# Side-chain preferences of a nanobody against ribosomal protein eL20

The surface covered by the nanobody comprised several β-strands, a neighbouring helix and adjoining loop residues of large ribosomal subunit protein eL20 from an unclassified euryarchaeote. It presented a mixture of hydrophobic, polar and charged side chains.

Target sequence: MKAYRLEGRFRMGRDWQAFSKELAATDEPSAREKLLSVIGSQHGVARKYIEIAKAVEVPSAEVRDHAVKYAVEAKR

Starting nanobody sequence: EVQLVESGGGLVQPGGSLTLSCAASGSIFGLLYMAWYRQAPGKKRELVAGILDAGFTLYMDSVKGRFTISRDNAKNSVYLQMNSLRAEDTAVYYCAASDSYFFFTESNMDYWGQGTLVTVSS

The two are predicted to dock like this:
């Protein structure tokens, strides 16, 4: 498990909203897919209204989300 | 505690330009997201532009191409360059910021400034 930071925007109605989310995933494609699923389930937003501008691996020491840091450091 | 202080508001003619500044002070541990909102009389407050610490920017459609958001991470400051101003840009402009990773919306912003008035005379 690695930590990823994904940044971008998604559309709710006519308004765009920013996001910056840390996720635990095995690789970047899996992190992108997980992000799309989280936004879709939380906000009901179709994937065509989600724009991921950046997805990068974050060293565990730099992870700010405690749940993500715990998941990455537990090596599951 | 974080305090946000806006400056640079004022009266400007249509077609003119204005630069807003917002400085964060206090117990700052790294602001992740900084944004400008505005509220015209009788209207709900709306996002104008936002910027993440890594440089990703977002603009409302009506200001895209006219407004530019930027930030100086070392100073914890955000700026809004407003060009080609129109009467409909008249509003109180608010600086807002968050130090948490999240899906940023108006209701979940951690810090707000007091606002600075921009008036575009017709």
């Amino acid at each position: 498990m690695k930590a990823y930071r994904l940044e971008g925007r998604f559309r709710m109605g006519r308004d765009w909203q920013a996001f910056s989310k840390e996720l635990a995933a095995t690789d970047e494609p899996s992190a992108r897919e997980k992000l799309l699923s989280v936004i879709g389930s939380q906000h009901g937003v179709a994937r065509k209204y989600i724009e991921i501008a950046k997805a990068v691996e974050v060293p565990s020491a730099e992870v700010r989300d405690h749940a993500v840091k715990y998941a990455v450091e537990a090596k599951r | 505690e974080v305090q946000l202080v806006e400056s640079g508001g004022g009266l400007v003619q249509p077609g003119g330009s204005l630069t807003l500044s917002c400085a964060a002070s206090g117990s700052i541990f790294g602001l992740l997201y900084m944004a400008w909102y505005r509220q015209a009389p009788g209207k709900k407050r709306e996002l104008v532009a936002g910027i993440l610490d890594a440089g990703f920017t977002l603009y409302m459609d009506s200001v895209k191409g006219r407004f530019t958001i930027s930030r100086d991470n070392a100073k914890n400051s955000v700026y809004l360059q407003m060009n080609s101003l129109r009467a409909e840009d008249t509003a109180v402009y608010y600086c807002a910021a968050s130090d948490s990773y999240f899906f940023f919306t108006e209701s979940n912003m951690d810090y707000w400034g007091q606002g600075t008035l921009v008036t575009v005379s017709s």

All structures and binding outcomes described here were predicted computationally, and none was measured. Each variant was compared with the reference, the best design up to that point, beginning with the starting nanobody. Residues are numbered sequentially along each chain, not by an antibody scheme, and belong to the nanobody unless assigned to the target.

## L58Q

In silico, the affinity of the L58Q variant was on par with that of the starting design, which remained the reference. The glutamine, in CDR2, only grazed target A18. Because the starting design could not be placed reliably on the target, there were no leucine contacts for comparison.

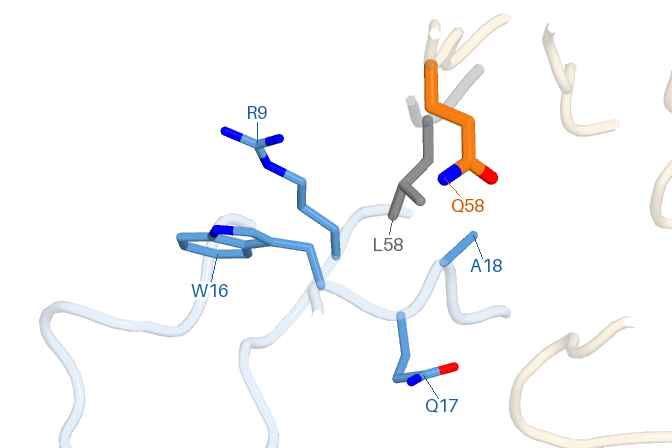
L58Q, with the old side chain in gray, the new one in orange and target R9, W16, Q17 and A18 in blue. Throughout, dashed lines are the polar contacts of just the one model drawn; the text goes by what most predictions agree on, which may be fewer bonds.

## F104L

Upon the F104L mutation, the complex was predicted to form less readily, and phenylalanine was retained. A smaller aliphatic side chain had replaced an aromatic ring in CDR3, but neither design adopted a dependable binding orientation, so contacts could not explain the decline.

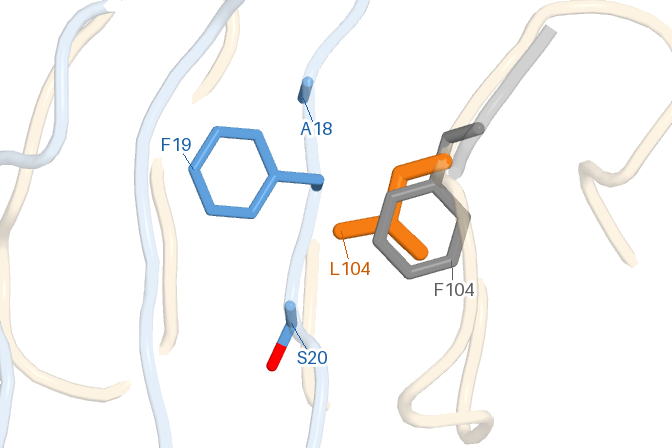
F104L beside target A18, F19 and S20.

## F102T

In the F102T variant, the predicted interaction with the target was greatly strengthened, and this became the reference. The previously ill-defined complex now showed a main-chain hydrogen bond between T102 in CDR3 and target S20, a strand residue. Since this bond involved neither side chain, the benefit plausibly came from removing a bulky ring that had hindered the approach of the two backbones.

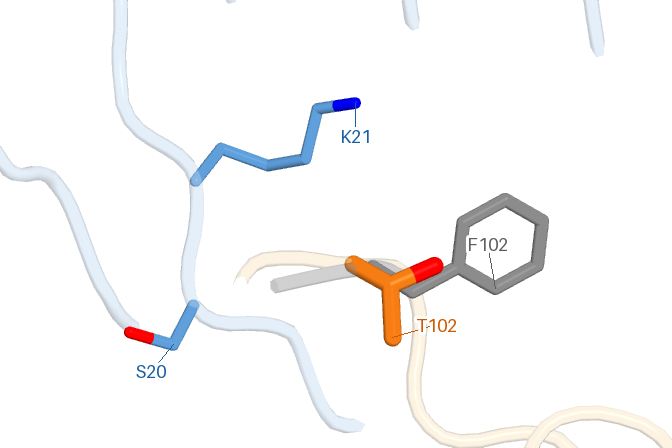
F102T beside target S20 and K21.

## F104Y

The computed affinity of the F104Y variant improved over the reference, and the mutation was carried forward. Like phenylalanine, tyrosine made backbone hydrogen bonds with target Q17 and A18 and lay against target A18, F19 and S20. It added a hydrogen bond to target S20, suggesting that a hydroxyl suited this partly polar strand surface. CDR2 also gained contacts, with L52 against target G8, F56 against target E51 and a backbone hydrogen bond from T57 to target R9.

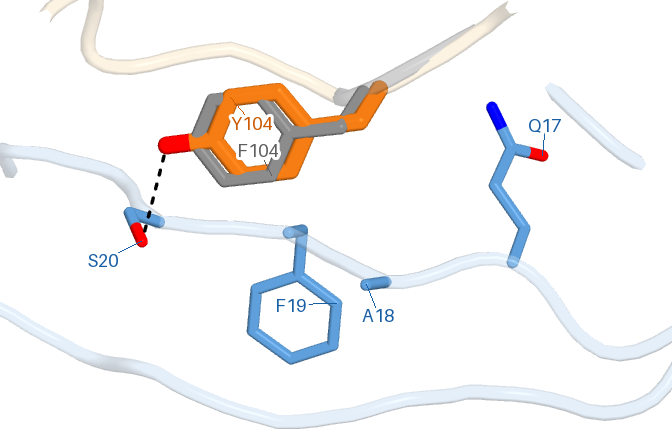
F104Y with target Q17, A18, F19 and S20.

## S100T

With S100T, the modelled complex formed about as readily as before, and the reference was unchanged. Serine at this CDR3 position had only brushed target S20, and threonine made no lasting contact, consistent with a side chain that contributed little to the interface.

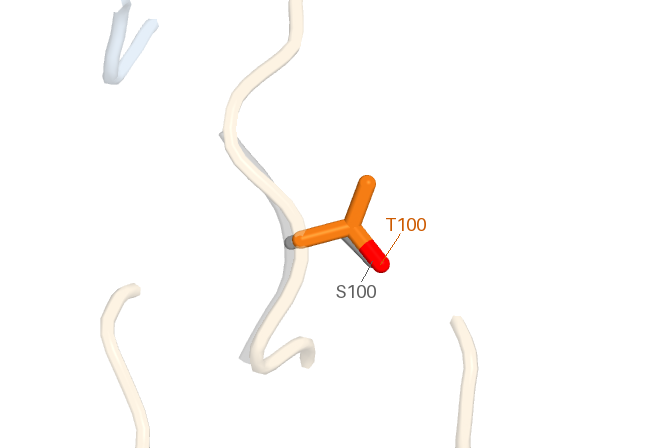
S100T, with no target residue near enough to be drawn.

## M34V

In the M34V variant, the predicted interaction was preserved, and the mutation was not adopted. Neither methionine nor valine at this CDR1 position engaged the target persistently. A new contact between A54 and target K54 brought no evident advantage.

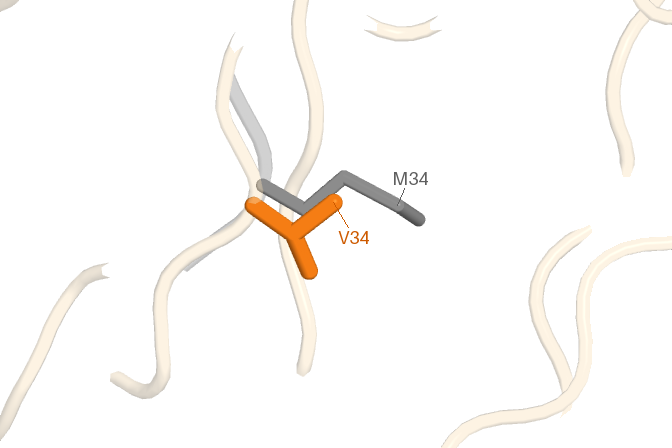
M34V, with no target residue within drawing distance.

## A54S

In silico, the A54S variant bound more tightly than the reference and replaced it. Alanine in CDR2 had reached target E7 through a backbone hydrogen bond, whereas serine bonded through its side chain. A hydroxyl is a good donor to a carboxylate, which may explain the gain. The improvement came despite the loss of the three CDR2 contacts that had accompanied F104Y, and despite nanobody K64 approaching the similarly charged target R9.

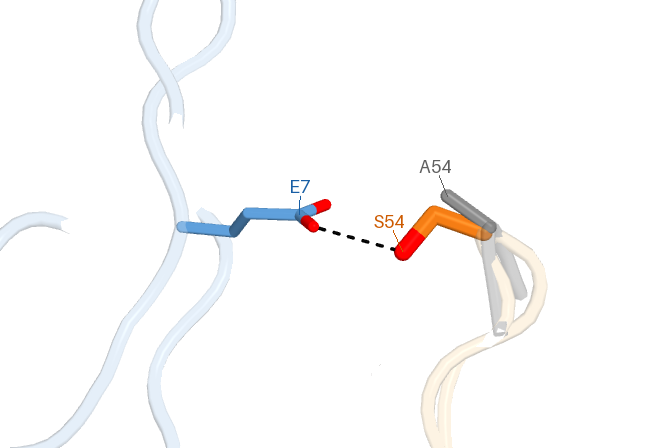
A54S and target E7, with the previous binder superimposed on the new pose.

## F103Y

Upon the F103Y mutation, the complex was predicted to form less readily, so F103 was kept. This CDR3 phenylalanine had nestled between target F10, F19 and K21 on the strands and target L35, V38, I39 and H43 on the helix. Tyrosine retained the strand contacts but, on the helix, only that with target I39. Its hydroxyl was probably a poor fit for this largely hydrophobic pocket, where a polar group would shed water with little compensation.

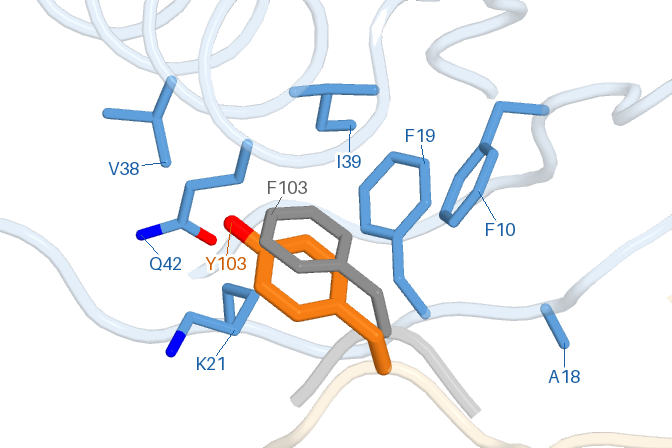
F103Y among target F10, A18, F19, K21, V38, I39 and Q42.

## L32T

In the L32T variant, the modelled interaction was strengthened, giving a new reference. Leucine in CDR1 had rested against target R64, a loop residue. Threonine scarcely reached that arginine, which instead formed a hydrogen bond with the backbone of G30. The shorter side chain may have made room for this bond. Meanwhile, Y101 lost a hydrogen bond to target R5 and its contact with target K21.

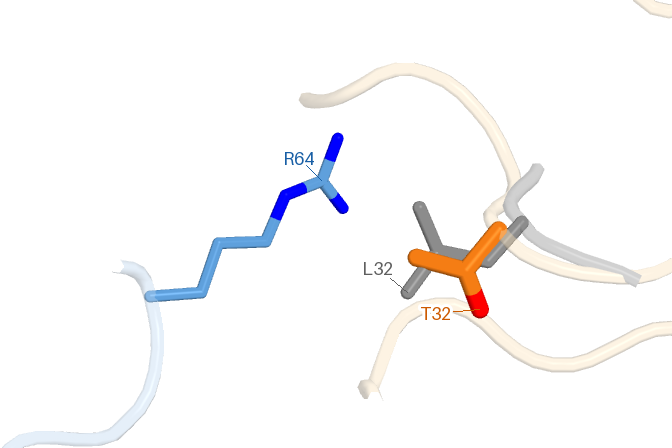
L32T beside target R64.

## T32N

The computed affinity of the T32N variant declined relative to the reference, and threonine stayed. Asparagine turned the marginal contact with target R64 into a hydrogen bond, while F56 replaced L58 against target R9. These changes did not clearly explain the decline, but they showed that an added hydrogen bond need not improve a design.

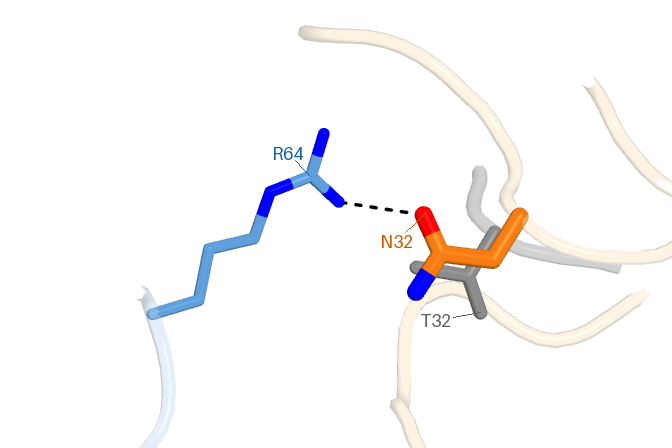
T32N beside target R64.

## Y101G

With Y101G, the modelled complex formed far less readily, and the variant was discarded. The CDR3 tyrosine had spanned target R5, S20, E22 and R64, whereas glycine held no stable contact. The backbone hydrogen bonds from G30 and D99 to target R64 disappeared, as did the contact of F103 with target L35. D53 gained a salt bridge with target R64 but also approached the acidic target E7. Lost side-chain packing, perhaps compounded by a more flexible loop, was the likely cause.

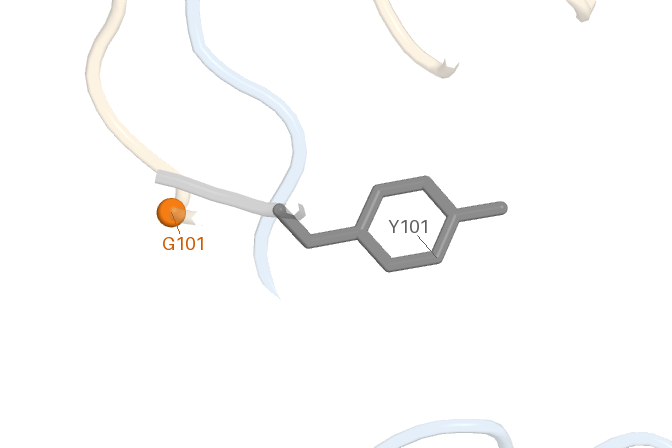
Y101G, with the previous binder superimposed on the new pose and no target residue near enough to be drawn.

## Y101E

In the Y101E variant, the predicted interaction was preserved, and tyrosine remained in the reference. Glutamate gave up most of the ring's packing and lay against the like-charged target E22, but it formed a salt bridge with target R64, as did D53. The G30 and D99 bonds were again lost, and F103 exchanged target V38 for target V45 and I50. The contrast with glycine suggested that direct charge pairing from position 101 could substitute for aromatic packing.

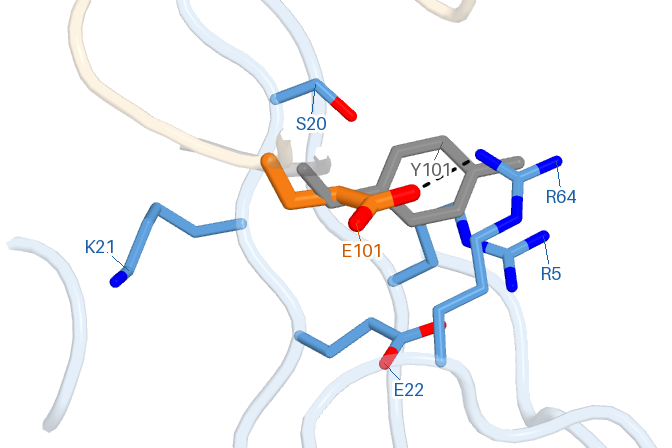
Y101E with target R5, S20, K21, E22 and R64.

## L58H

In silico, the affinity of the L58H variant fell below that of the reference, and leucine was retained. Leucine had lain against target R9, W16 and Q17, whereas histidine met only target A18, and F103 lost contact with target H43. A flat, polar ring apparently matched this patch less well than a branched aliphatic side chain.

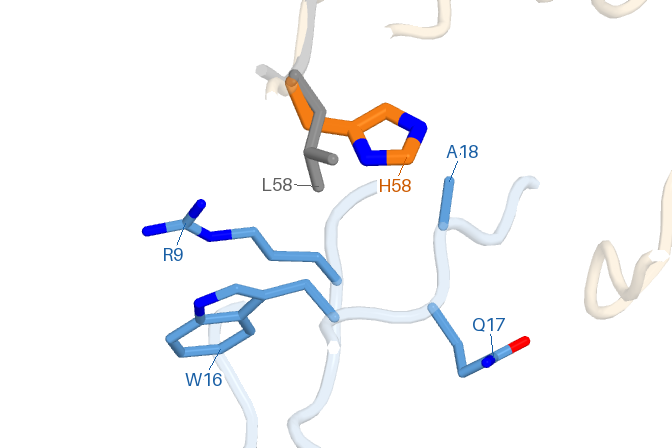
L58H with target R9, W16, Q17 and A18.

## F103R

Upon the F103R mutation, the complex was predicted to form far less readily, and the reference stood. Arginine kept contact with target F10 and H43 and hydrogen-bonded to target Q17, but abandoned target F19, K21, L35, V38 and I39. Elsewhere, the losses included the G30 bond to target R64 and the L52 contact with target S20. Together with F103Y, this implied that the pocket disfavoured polarity, and a positive charge more than a hydroxyl.

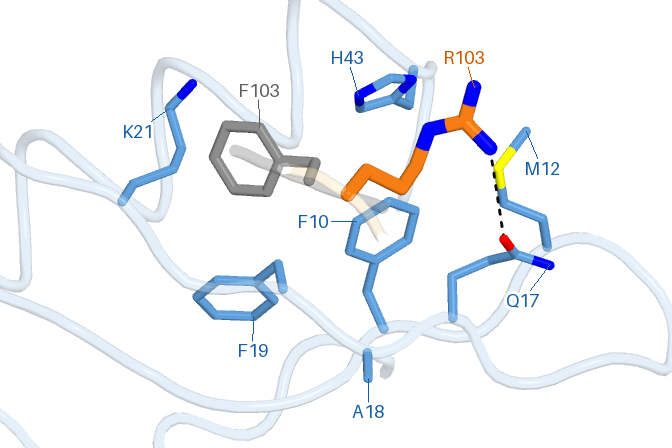
F103R among target F10, M12, Q17, A18, F19, K21 and H43.

## T102L

In the T102L variant, the modelled interaction was essentially unchanged, and threonine was kept. Leucine made the same main-chain hydrogen bond with target S20. The threonine hydroxyl therefore appeared dispensable, supporting the inference that F102T had helped by removing the aromatic ring.

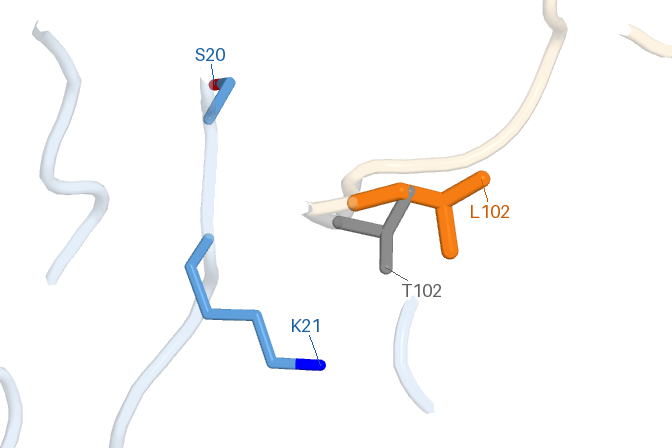
T102L beside target S20 and K21.

## T105F

The computed affinity of the T105F variant was on par with the reference, and the mutation was not carried forward. Threonine in CDR3 had skimmed target F10, M12 and Q17, while phenylalanine packed against these and target H43. L58 also gained target A18, but F103 lost target H43. The two rings may have competed for the rim of the pocket, offsetting the added packing.

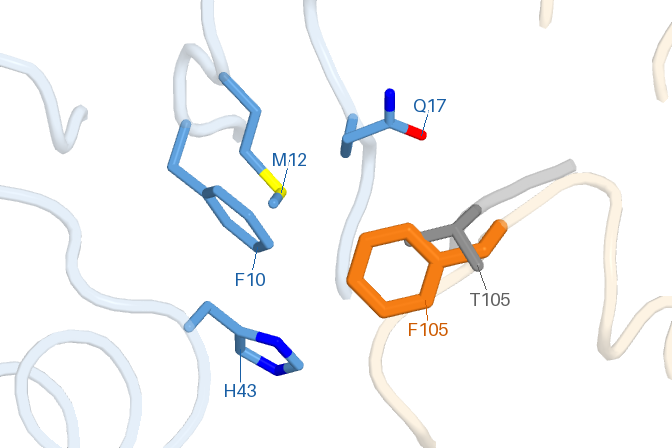
T105F with target F10, M12, Q17 and H43.

## L58W

With L58W, the modelled complex formed far less readily, and leucine again stayed. Like histidine, tryptophan traded target R9, W16 and Q17 for target A18, and F103 lost target H43. In addition, F56 left target G8 and D53 approached the like-charged target E7. The large indole probably could not fit where leucine had lain and disturbed the rest of CDR2.

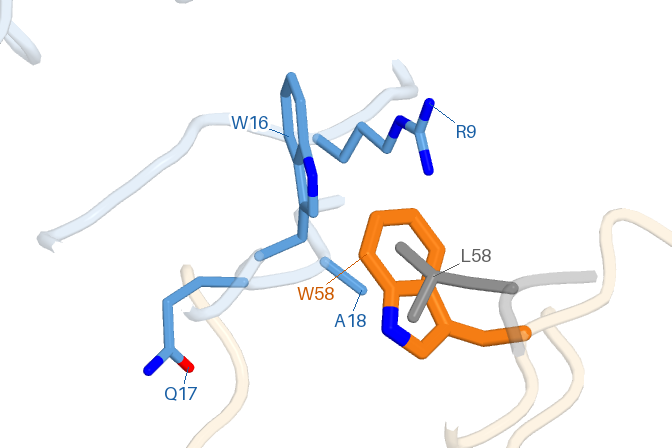
L58W with target R9, W16, Q17 and A18.

## Y101N

In the Y101N variant, the predicted interaction was weakened, and the mutation was rejected. Asparagine hydrogen-bonded to target S20 and contacted target E22, but no longer reached target R5 or R64. The G30 and D99 bonds were also lost, although that had been tolerated with glutamate. What seemed to set tyrosine and glutamate apart from asparagine and glycine was direct engagement of target R64.

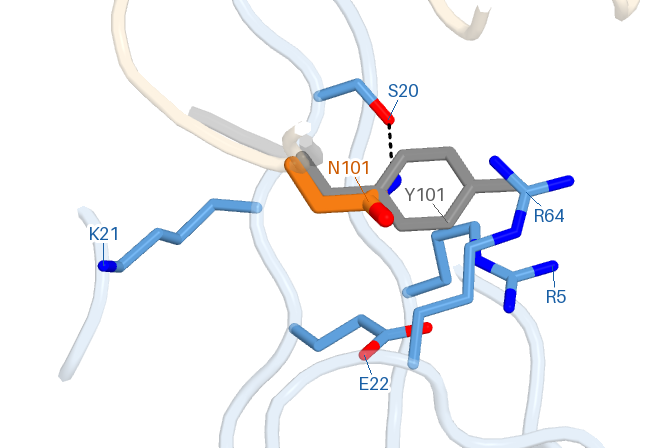
Y101N with target R5, S20, K21, E22 and R64.

## L32T+A54S+F102T+F104Y

The best design overall was L32T+A54S+F102T+F104Y. It was predicted to bind far better than the starting nanobody, and its interface was modelled with confidence.

Final nanobody sequence: EVQLVESGGGLVQPGGSLTLSCAASGSIFGLTYMAWYRQAPGKKRELVAGILDSGFTLYMDSVKGRFTISRDNAKNSVYLQMNSLRAEDTAVYYCAASDSYTFYTESNMDYWGQGTLVTVSS

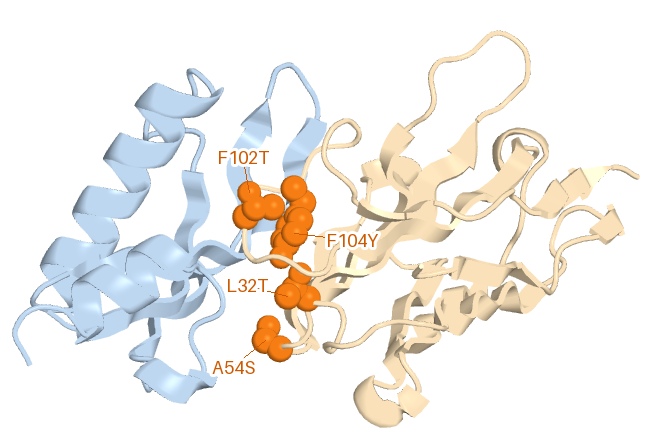
The whole final complex, with the target in pale blue, the binder in pale orange and the side chains that differ from the start as orange spheres.

## What the predictions favoured

The predictions favoured an interface centred on CDR3, with the backbones of residues 102 and 104 paired to target S20 and A18, and F103 filling the hydrophobic pocket between strands and helix. Position 102 accepted threonine or leucine. Position 104 preferred an aromatic ring, especially tyrosine, although its hydrogen bond to target S20 did not persist in the final model. Position 101 was best served by a side chain that reached target R64, either tyrosine or glutamate.

Around this core, the models favoured threonine at 32, serine at 54 to bond with target E7, and leucine at 58 against target R9, W16 and Q17. Y33, L52 and F56 supplied further packing but were not varied, and the mutations tried at 34, 100 and 105 made little difference.

The predictions argued against phenylalanine at 102, tyrosine or arginine at 103, glycine or asparagine at 101, asparagine at 32, and histidine or tryptophan at 58. Glutamine at 58 was neutral, but was tested only in the poorly defined starting complex. Overall, fitting the pocket and allowing the backbones to pair appeared to matter more than simply adding contacts.